Interviewer: This site, on a PH domain-like protein from Neocallimastigaceae, mixes greasy and aromatic side chains with acids, amides and a lysine, mostly on strands. How does a nanobody cover the nonpolar parts while satisfying the polar ones?

The target is: MDTAQKHAINLSVLKRYDNSITTIIESSSHVVVYSFEPSLQTWKKKGIEGTMFIFRRTKEPTTGFLVMNRLTPDNLIVYITSNMEIEISGDFVIYKTADDDVNGLWIYEAKDRERVGALLQEYALKI

The starting nanobody is: EVQLVESGGGLVRAGGSLRLSCAASLRSSSISILAMGWFRQDPGKEREFVAAIFMKLGATSYPDSVKGRFTISKDNARNAVYLQMNNLKPEDTAVYYCAVLTNVVDFNSGWAYWGQGTQVTVSS

Structure prediction before any mutation:
């Protein structure tokens, strides 16, 4: 299966979760979602790991990301707002949730880490 | 490596207030601070989490025992945090430690650097 065919299939799958998605901007094949527990002094897995897609859609916010969970049907979808704080730290892209929790996206592929983090920060700075 | 300097401890009557300060000095440009926090410990007991703040993200966390009474704040220019402690109770008596969470390198990264502590004593 060539790259264009994979892209079209992935886009059709994403549209099932949000029909307003028009474009896959980037992907990373293995991302694990963590949350930080300050009282336990540790990062805990949220039970979400799989392929991450950065996407564009027609509705505001116009960008977001989705982690297509391999473990359960419960995916992570996050829409990127202009006030969203995002930090790149080691192998993690770290962001604050709407509930003031802190999540980390652990990115297995080293070649993806800086690229994915920089794109998310770029979109979060859009006014 | 990170050096932490705490200050602001002391003796106060119940119902009073204190403000703790902690400044971090970075000896290496390869270390970045993700979060700073406060812990406290009575002699013979385990260390208890008190407050944390992520320095860039701004997220804060408190246990129920201090929520509404204690406030953590930051000064990124000085790599410093402050703990405003209001309506102090005798059970808040402890040595208070500043701690730093640095960049994440693996699955089990935690609070890596600790201060020497500052005594807070609340009298009835």
């Amino acid at each position: 299966m060539d790259t264009a065919q994979k892209h079209a299939i992935n886009l059709s799958v994403l549209k099932r979760y949000d029909n307003s998605i028009t474009t896959i901007i980037e992907s990373s094949s293995h991302v694990v979602v963590y949350s930080f527990e300050p009282s336990l002094q540790t990062w805990k897995k949220k039970g979400i790991e799989g392929t991450m897609f950065i996407f564009r859609r027609t509705k505001e916010p116009t960008t977001g990301f989705l982690v297509m969970n391999r473990l359960t049907p419960d995916n992570l979808i996050v829409y990127i707002t202009s006030n969203m704080e995002i930090e790149i730290s080691g192998d993690f892209v770290i962001y604050k949730t709407a509930d003031d929790d802190v999540n980390g996206l652990w990115i297995y592929e080293a070649k993806d880490r800086e690229r994915v983090g920089a794109l998310l920060q770029e979109y979060a700075l859009k006014i | 490596e990170v050096q932490l300097v705490e200050s602001g401890g002391g003796l106060v009557r119940a119902g009073g207030s204190l403000r703790l300060s902690c400044a971090a000095s970075l000896r290496s440009s390869s270390i970045s601070i993700l979060a700073m926090g406060w812990f406290r410990q009575d002699p013979g007991k385990e260390r208890e989490f008190v407050a944390a703040i992520f320095m860039k993200l701004g997220a804060t966390s408190y246990p129920d025992s201090v929520k509404g009474r204690f406030t953590i704040s930051k000064d990124n220019a000085r790599n410093a945090v402050y703990l405003q402690m209001n309506n102090l109770k005798p059970e808040d008596t402890a040595v208070y430690y500043c701690a730093v969470l640095t960049n994440v390198v693996d699955f089990n990264s935690g609070w890596a650097y600790w201060g020497q502590g500052t005594q807070v004593t609340v009298s009835s």

Designer: Every structure and outcome here is a computational estimate, and none has been measured. Numbering runs sequentially along each chain, without an antibody scheme. Initially, binder L34 rests on target I94, and binder F54 on target F36 and V102. Binder L57 lies across target residues including E85 and I94, while CDR3's V104, F107 and W111 reach the target's aromatics.

Interviewer: Would you keep or drop a mutant with L34Q and K56R?

Designer: Drop it; predicted binding suffers. In CDR1, glutamine trades leucine's contact with target I94 for a hydrogen bond to S89. In CDR2, arginine meets target E87 as lysine does. Binder V104 also loses target W43, F92 and S89, so the new bond probably cannot repay the lost packing.

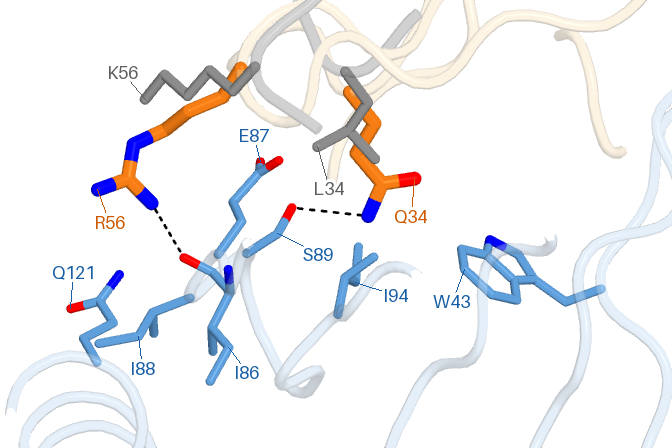
L34Q and K56R near target E87, S89 and I94, with old side chains gray, new ones orange and target residues blue. Throughout, dashed lines are the polar contacts of just the one model drawn; the text goes by what most predictions agree on, which may be fewer bonds.

Interviewer: If L34Y, S61G and G110K were built together, would they beat the current lead?

Designer: Probably not; the mutant is predicted to fall far short. It has no reliable pose, so I cannot tell whether the trouble is tyrosine's bulk by target I94, losing serine against P38, or adding lysine near Q41.

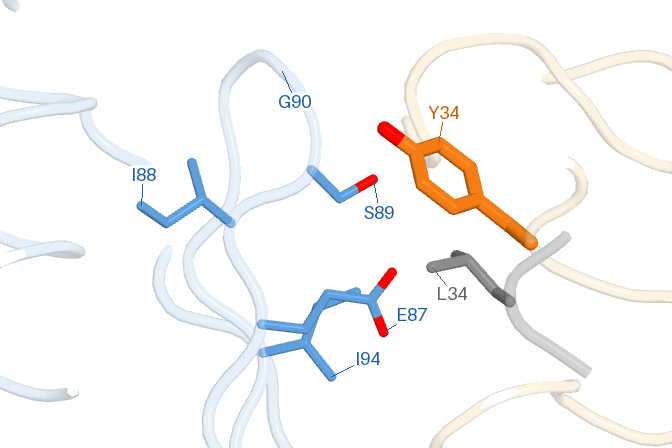
L34Y near target E87, S89 and I94.

Interviewer: Is I33L a stronger binder, a weaker one, or no change?

Designer: Essentially no predicted change. Neither side chain at this CDR1 position touches the target consistently, and the two are chemically similar.

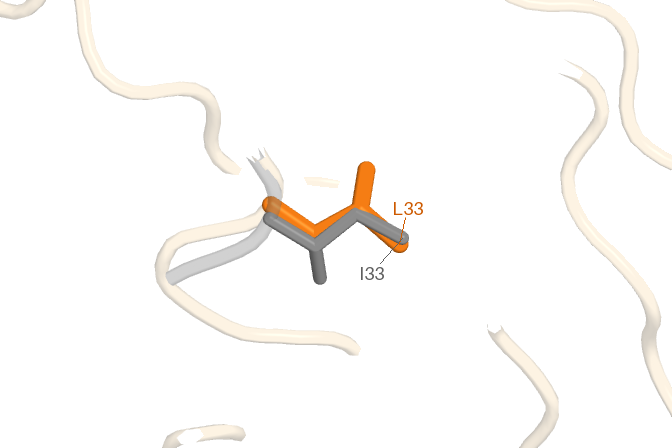
I33L, with no target residue close enough to draw.

Interviewer: Keep or drop A59K?

Designer: Drop it; modelled binding suffers badly. This CDR2 alanine sits against target K96. No dependable pose emerges with lysine, but a long positive side chain there plausibly brings crowding and repulsion.

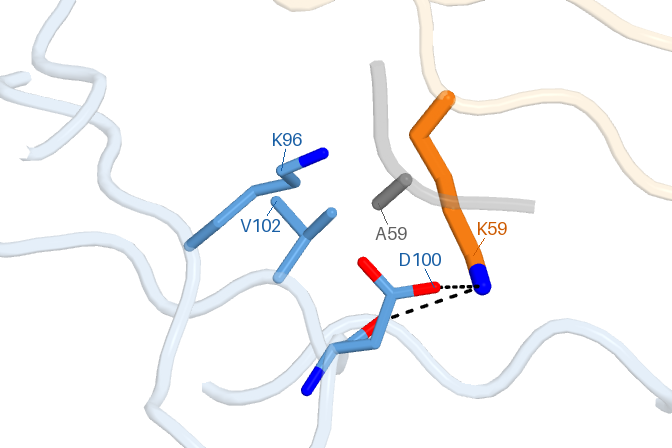
A59K near target K96, D100 and V102.

Interviewer: Would S32T, G58S and V105G together beat the current lead?

Designer: Most likely, yes; predicted binding improves, and this becomes the current lead. Glycine 58 has no steady contact, whereas serine hydrogen-bonds to target E85 and K96, with a backbone bond to E85 too. A hydroxyl can donate to an acid and accept from an amine, which suits that pair. Binder T32 and G105 only graze the target, while S61 and N103 gain bonds to target Q41 and S89. This mutant alone cannot apportion the credit.

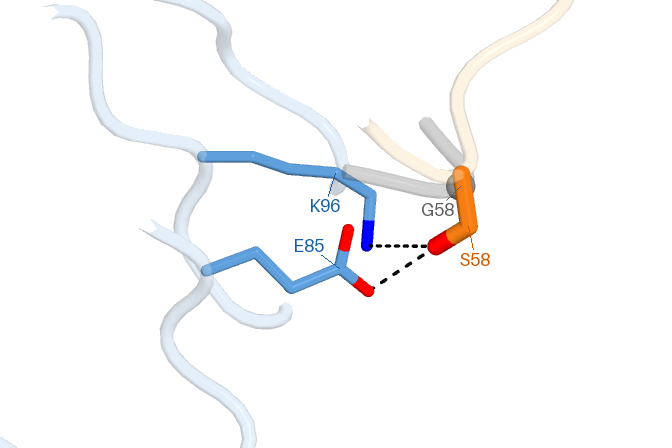
G58S beside target E85 and K96.

Interviewer: Where do A35Q, A59S and N103G together fall: stronger, weaker or unchanged?

Designer: About unchanged in the prediction, so none is carried forward here. Glutamine 35 gains contact with target F36, but serine 59 gives up alanine's contact with K96, and glycine 103 loses the bond to S89. Gains and losses may cancel.

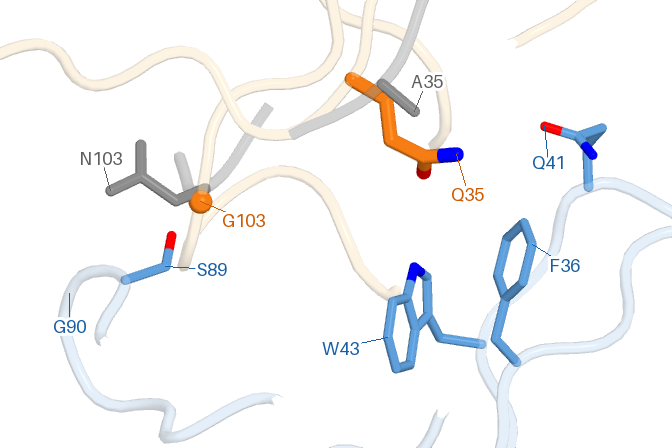
N103G and A35Q with target F36, Q41, W43 and S89.

Interviewer: Would you keep S58G, a return to the starting residue?

Designer: No; computed binding weakens. The hydrogen bonds to target E85 and K96 disappear, and extra packing by binder F54 and L57 apparently does not compensate. This isolates serine 58 as a contributor.

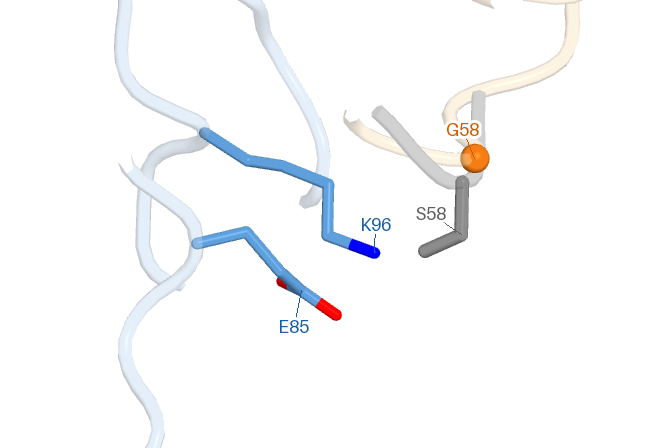
S58G beside target E85 and K96.

Interviewer: Would a mutant with L57F, S61T and G105P outdo the current lead?

Designer: Probably not; it is predicted to be far weaker, with no trustworthy pose. In the current lead, L57 leans on target E85, S61 bonds to Q41, and G105 brushes F92. A larger ring, an added branch or a stiffened CDR3 could each disturb that fit.

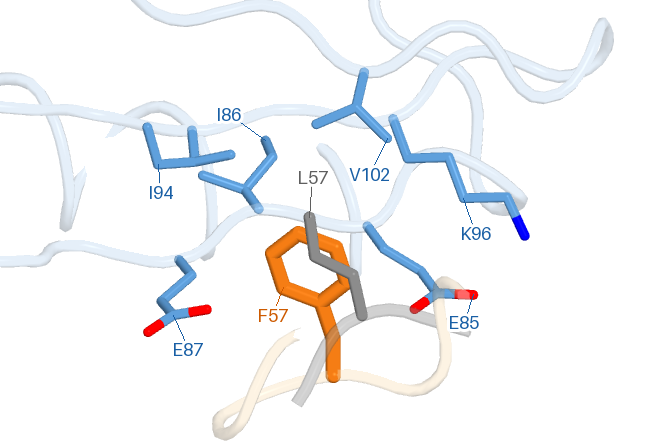
L57F near target E85, I94, K96 and V102.

Interviewer: How would you sort L57A with F107L?

Designer: As a much weaker predicted binder, again without a settled pose. Both substitutions shrink contacting side chains: L57 against target E85, and F107 against target Y34, W43, F92 and I94. Lost nonpolar coverage is a reasonable guess, though I cannot separate the two.

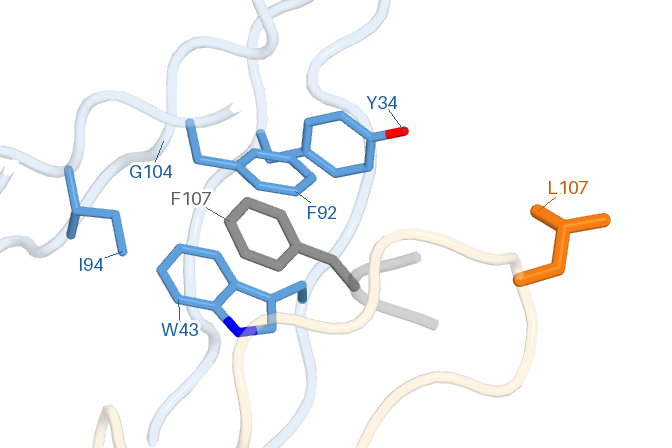
F107L, laid onto the earlier design's pose, near target Y34, W43, F92 and I94.

Interviewer: Keep or drop N103G with W111N?

Designer: Keep it; predicted binding improves greatly, making it the current lead. Locally, both CDR3 substitutions give something up: glycine loses the bond to target S89, and asparagine loses tryptophan's packing and hydrogen bond at Q41. But the pose shifts. Binder F54 gains target W43, S58 adds a backbone bond to K96, and S61 reaches P38, while some other contacts go. Perhaps shedding bulk lets CDR2 seat better, though neither substitution is tested alone.

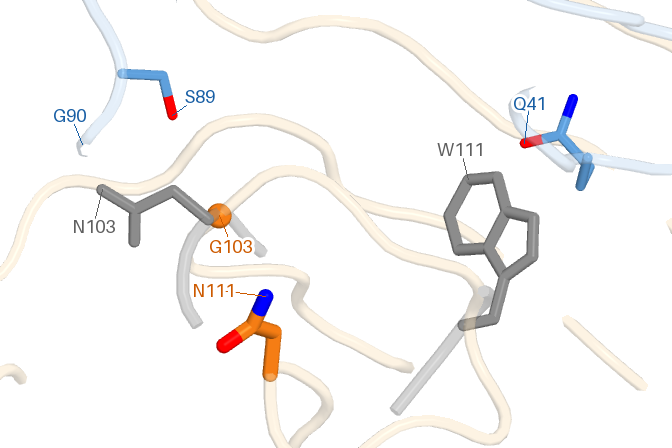
N103G and W111N with target Q41, S89 and G90.

Interviewer: If S58D and G105L were built together, would they come out ahead?

Designer: Probably not; the prediction puts them far behind. Aspartate keeps the backbone bonds to target E85 and K96 but loses serine's side-chain bonds and puts negative charge beside E85. Leucine 105 finds no steady contact, the pose moves, and binder S61 loses its bond to target Q41. Repulsion is a likely contributor.

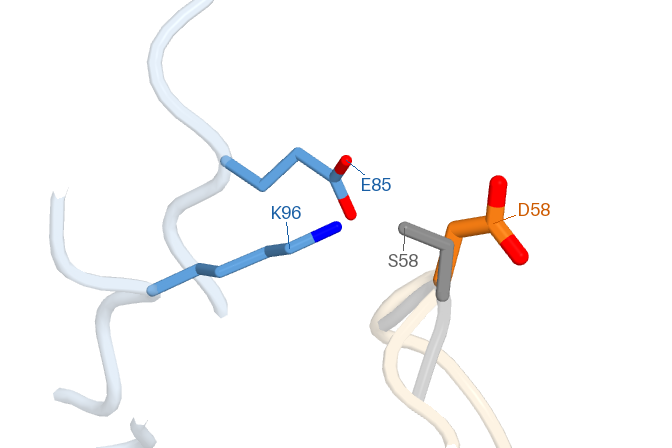
S58D beside target E85 and K96.

Interviewer: Stronger, weaker or unchanged for L34F with D106Y?

Designer: Much weaker, as modelled. Phenylalanine extends beyond target I94 to W43, E87 and S89, and tyrosine settles against T42, which aspartate only skims. Yet binder S58 loses its bonds to target E85 and its backbone bond to K96. The added bulk may pull CDR2 out of position.

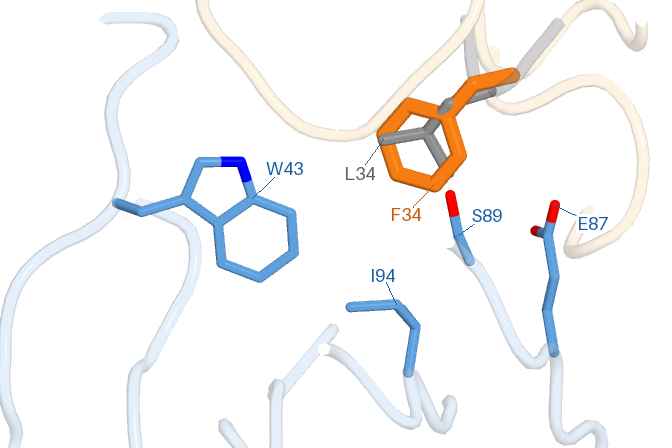
L34F near target W43, E87, S89 and I94.

Interviewer: On this current lead, would you keep or drop S58G?

Designer: Drop it; expected binding falls. Glycine merely brushes target K96, with none of serine's hydrogen bonds. Binder L57 picks up a backbone bond to K96 and contact with I86, apparently too little to replace them.

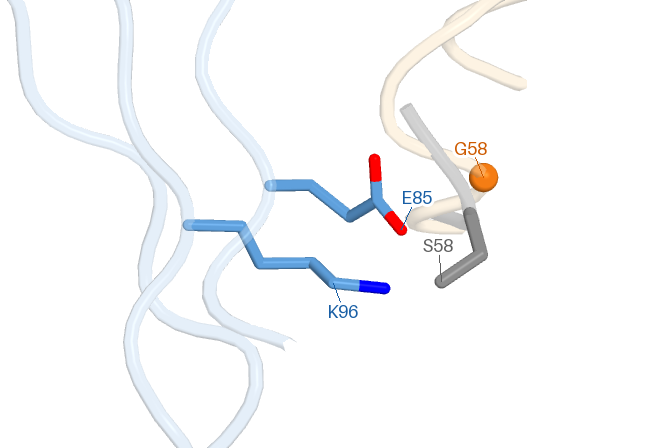
S58G next to target E85 and K96.

Interviewer: Would A35Q alone beat the current lead?

Designer: Most likely, yes; it is predicted to bind better and takes over as the current lead. This CDR1 alanine has no steady contact, while glutamine lightly touches target F36, Q41 and W43. It may fill a gap, although such faint contacts do not fully explain the gain. Its earlier neutral showing involves other substitutions and a different background.

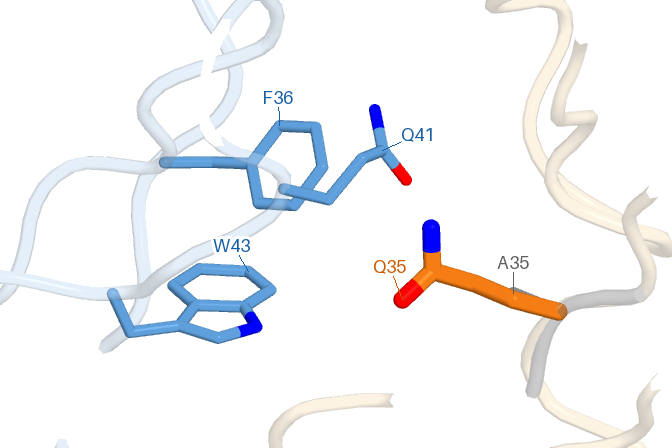
A35Q near target F36, Q41 and W43.

Interviewer: Which bin does F54L go in?

Designer: Weaker, by a large predicted margin. Leucine at this CDR2 position still touches target F36, W43 and V102, but a flat ring probably fits those aromatics better. Binder S58 also loses its side-chain bond to target K96, and V104 loses I94, despite new CDR1 contacts.

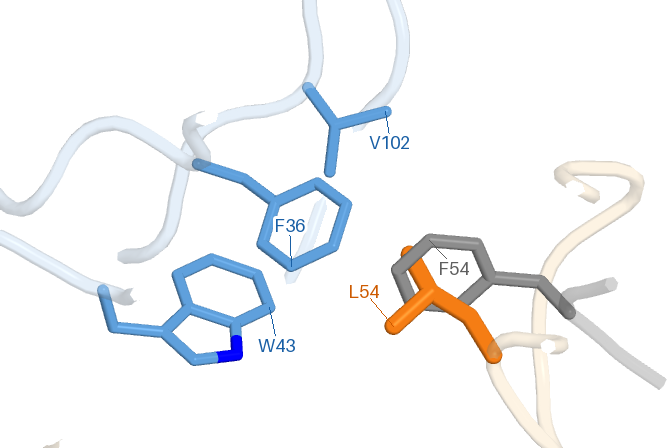
F54L against target F36, W43 and V102.

Interviewer: Keep or drop L57I with V104I?

Designer: Drop it; modelled binding declines. Isoleucine 57 retains target E85 and adds V102, while isoleucine 104 meets W43, F92 and I94 just as valine does. Binder S58 loses its side-chain bond to target K96, suggesting that modest shape changes can disturb it.

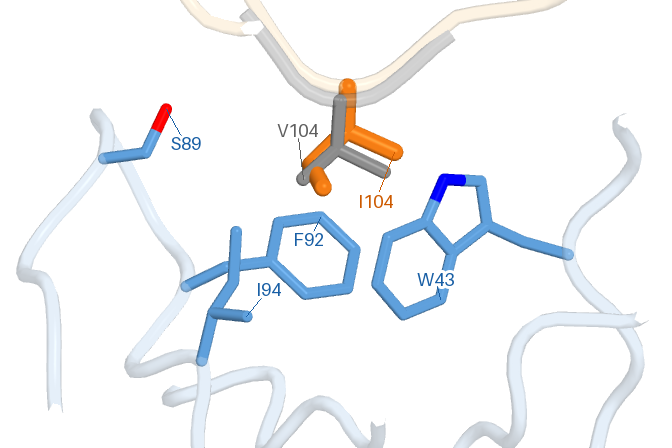
V104I near target W43, F92 and I94.

Interviewer: Which design is best overall?

Designer: The one carrying S32T, A35Q, G58S, N103G, V105G and W111N. It is predicted to bind far better than the start, with a confidently modelled interface.

Its sequence is: EVQLVESGGGLVRAGGSLRLSCAASLRSSSITILQMGWFRQDPGKEREFVAAIFMKLSATSYPDSVKGRFTISKDNARNAVYLQMNNLKPEDTAVYYCAVLTGVGDFNSGNAYWGQGTQVTVSS

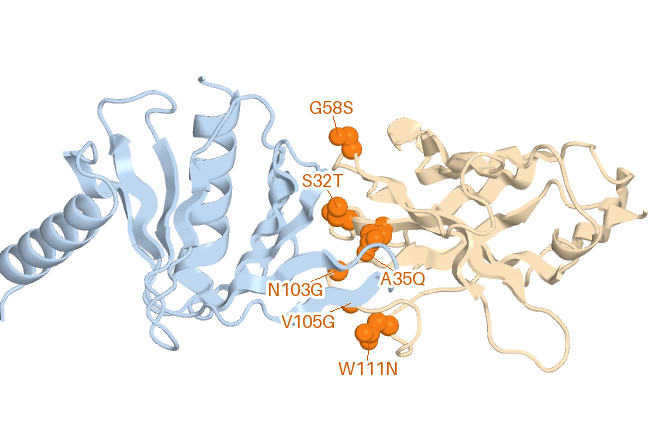
The final complex, with the target pale blue, the binder pale orange and side chains that differ from the start as orange spheres.

Interviewer: What does this target want from a binder?

Designer: The predictions favor an aromatic ring at binder 54 against target F36, W43 and V102, and serine at 58 bridging target E85 and K96. Glutamine at 35 also helps. Each of these has support from a substitution made alone.

The best model also uses binder L34 on target I94, V104 on W43, F92 and I94, L57 on E85, K56 on E87, and F49 and S61 at Q41. Glycines at 103 and 105 and asparagine at 111 belong to favored combinations, with their separate effects unknown.

The predictions argue against lysine at 59, leucine at 54 and glycine at 58. Less certainly, they disfavor an acid at 58, replacing the leucines at 34 and 57, or shrinking F107. Added contact seems a poor trade when it costs serine 58 its hydrogen bonds.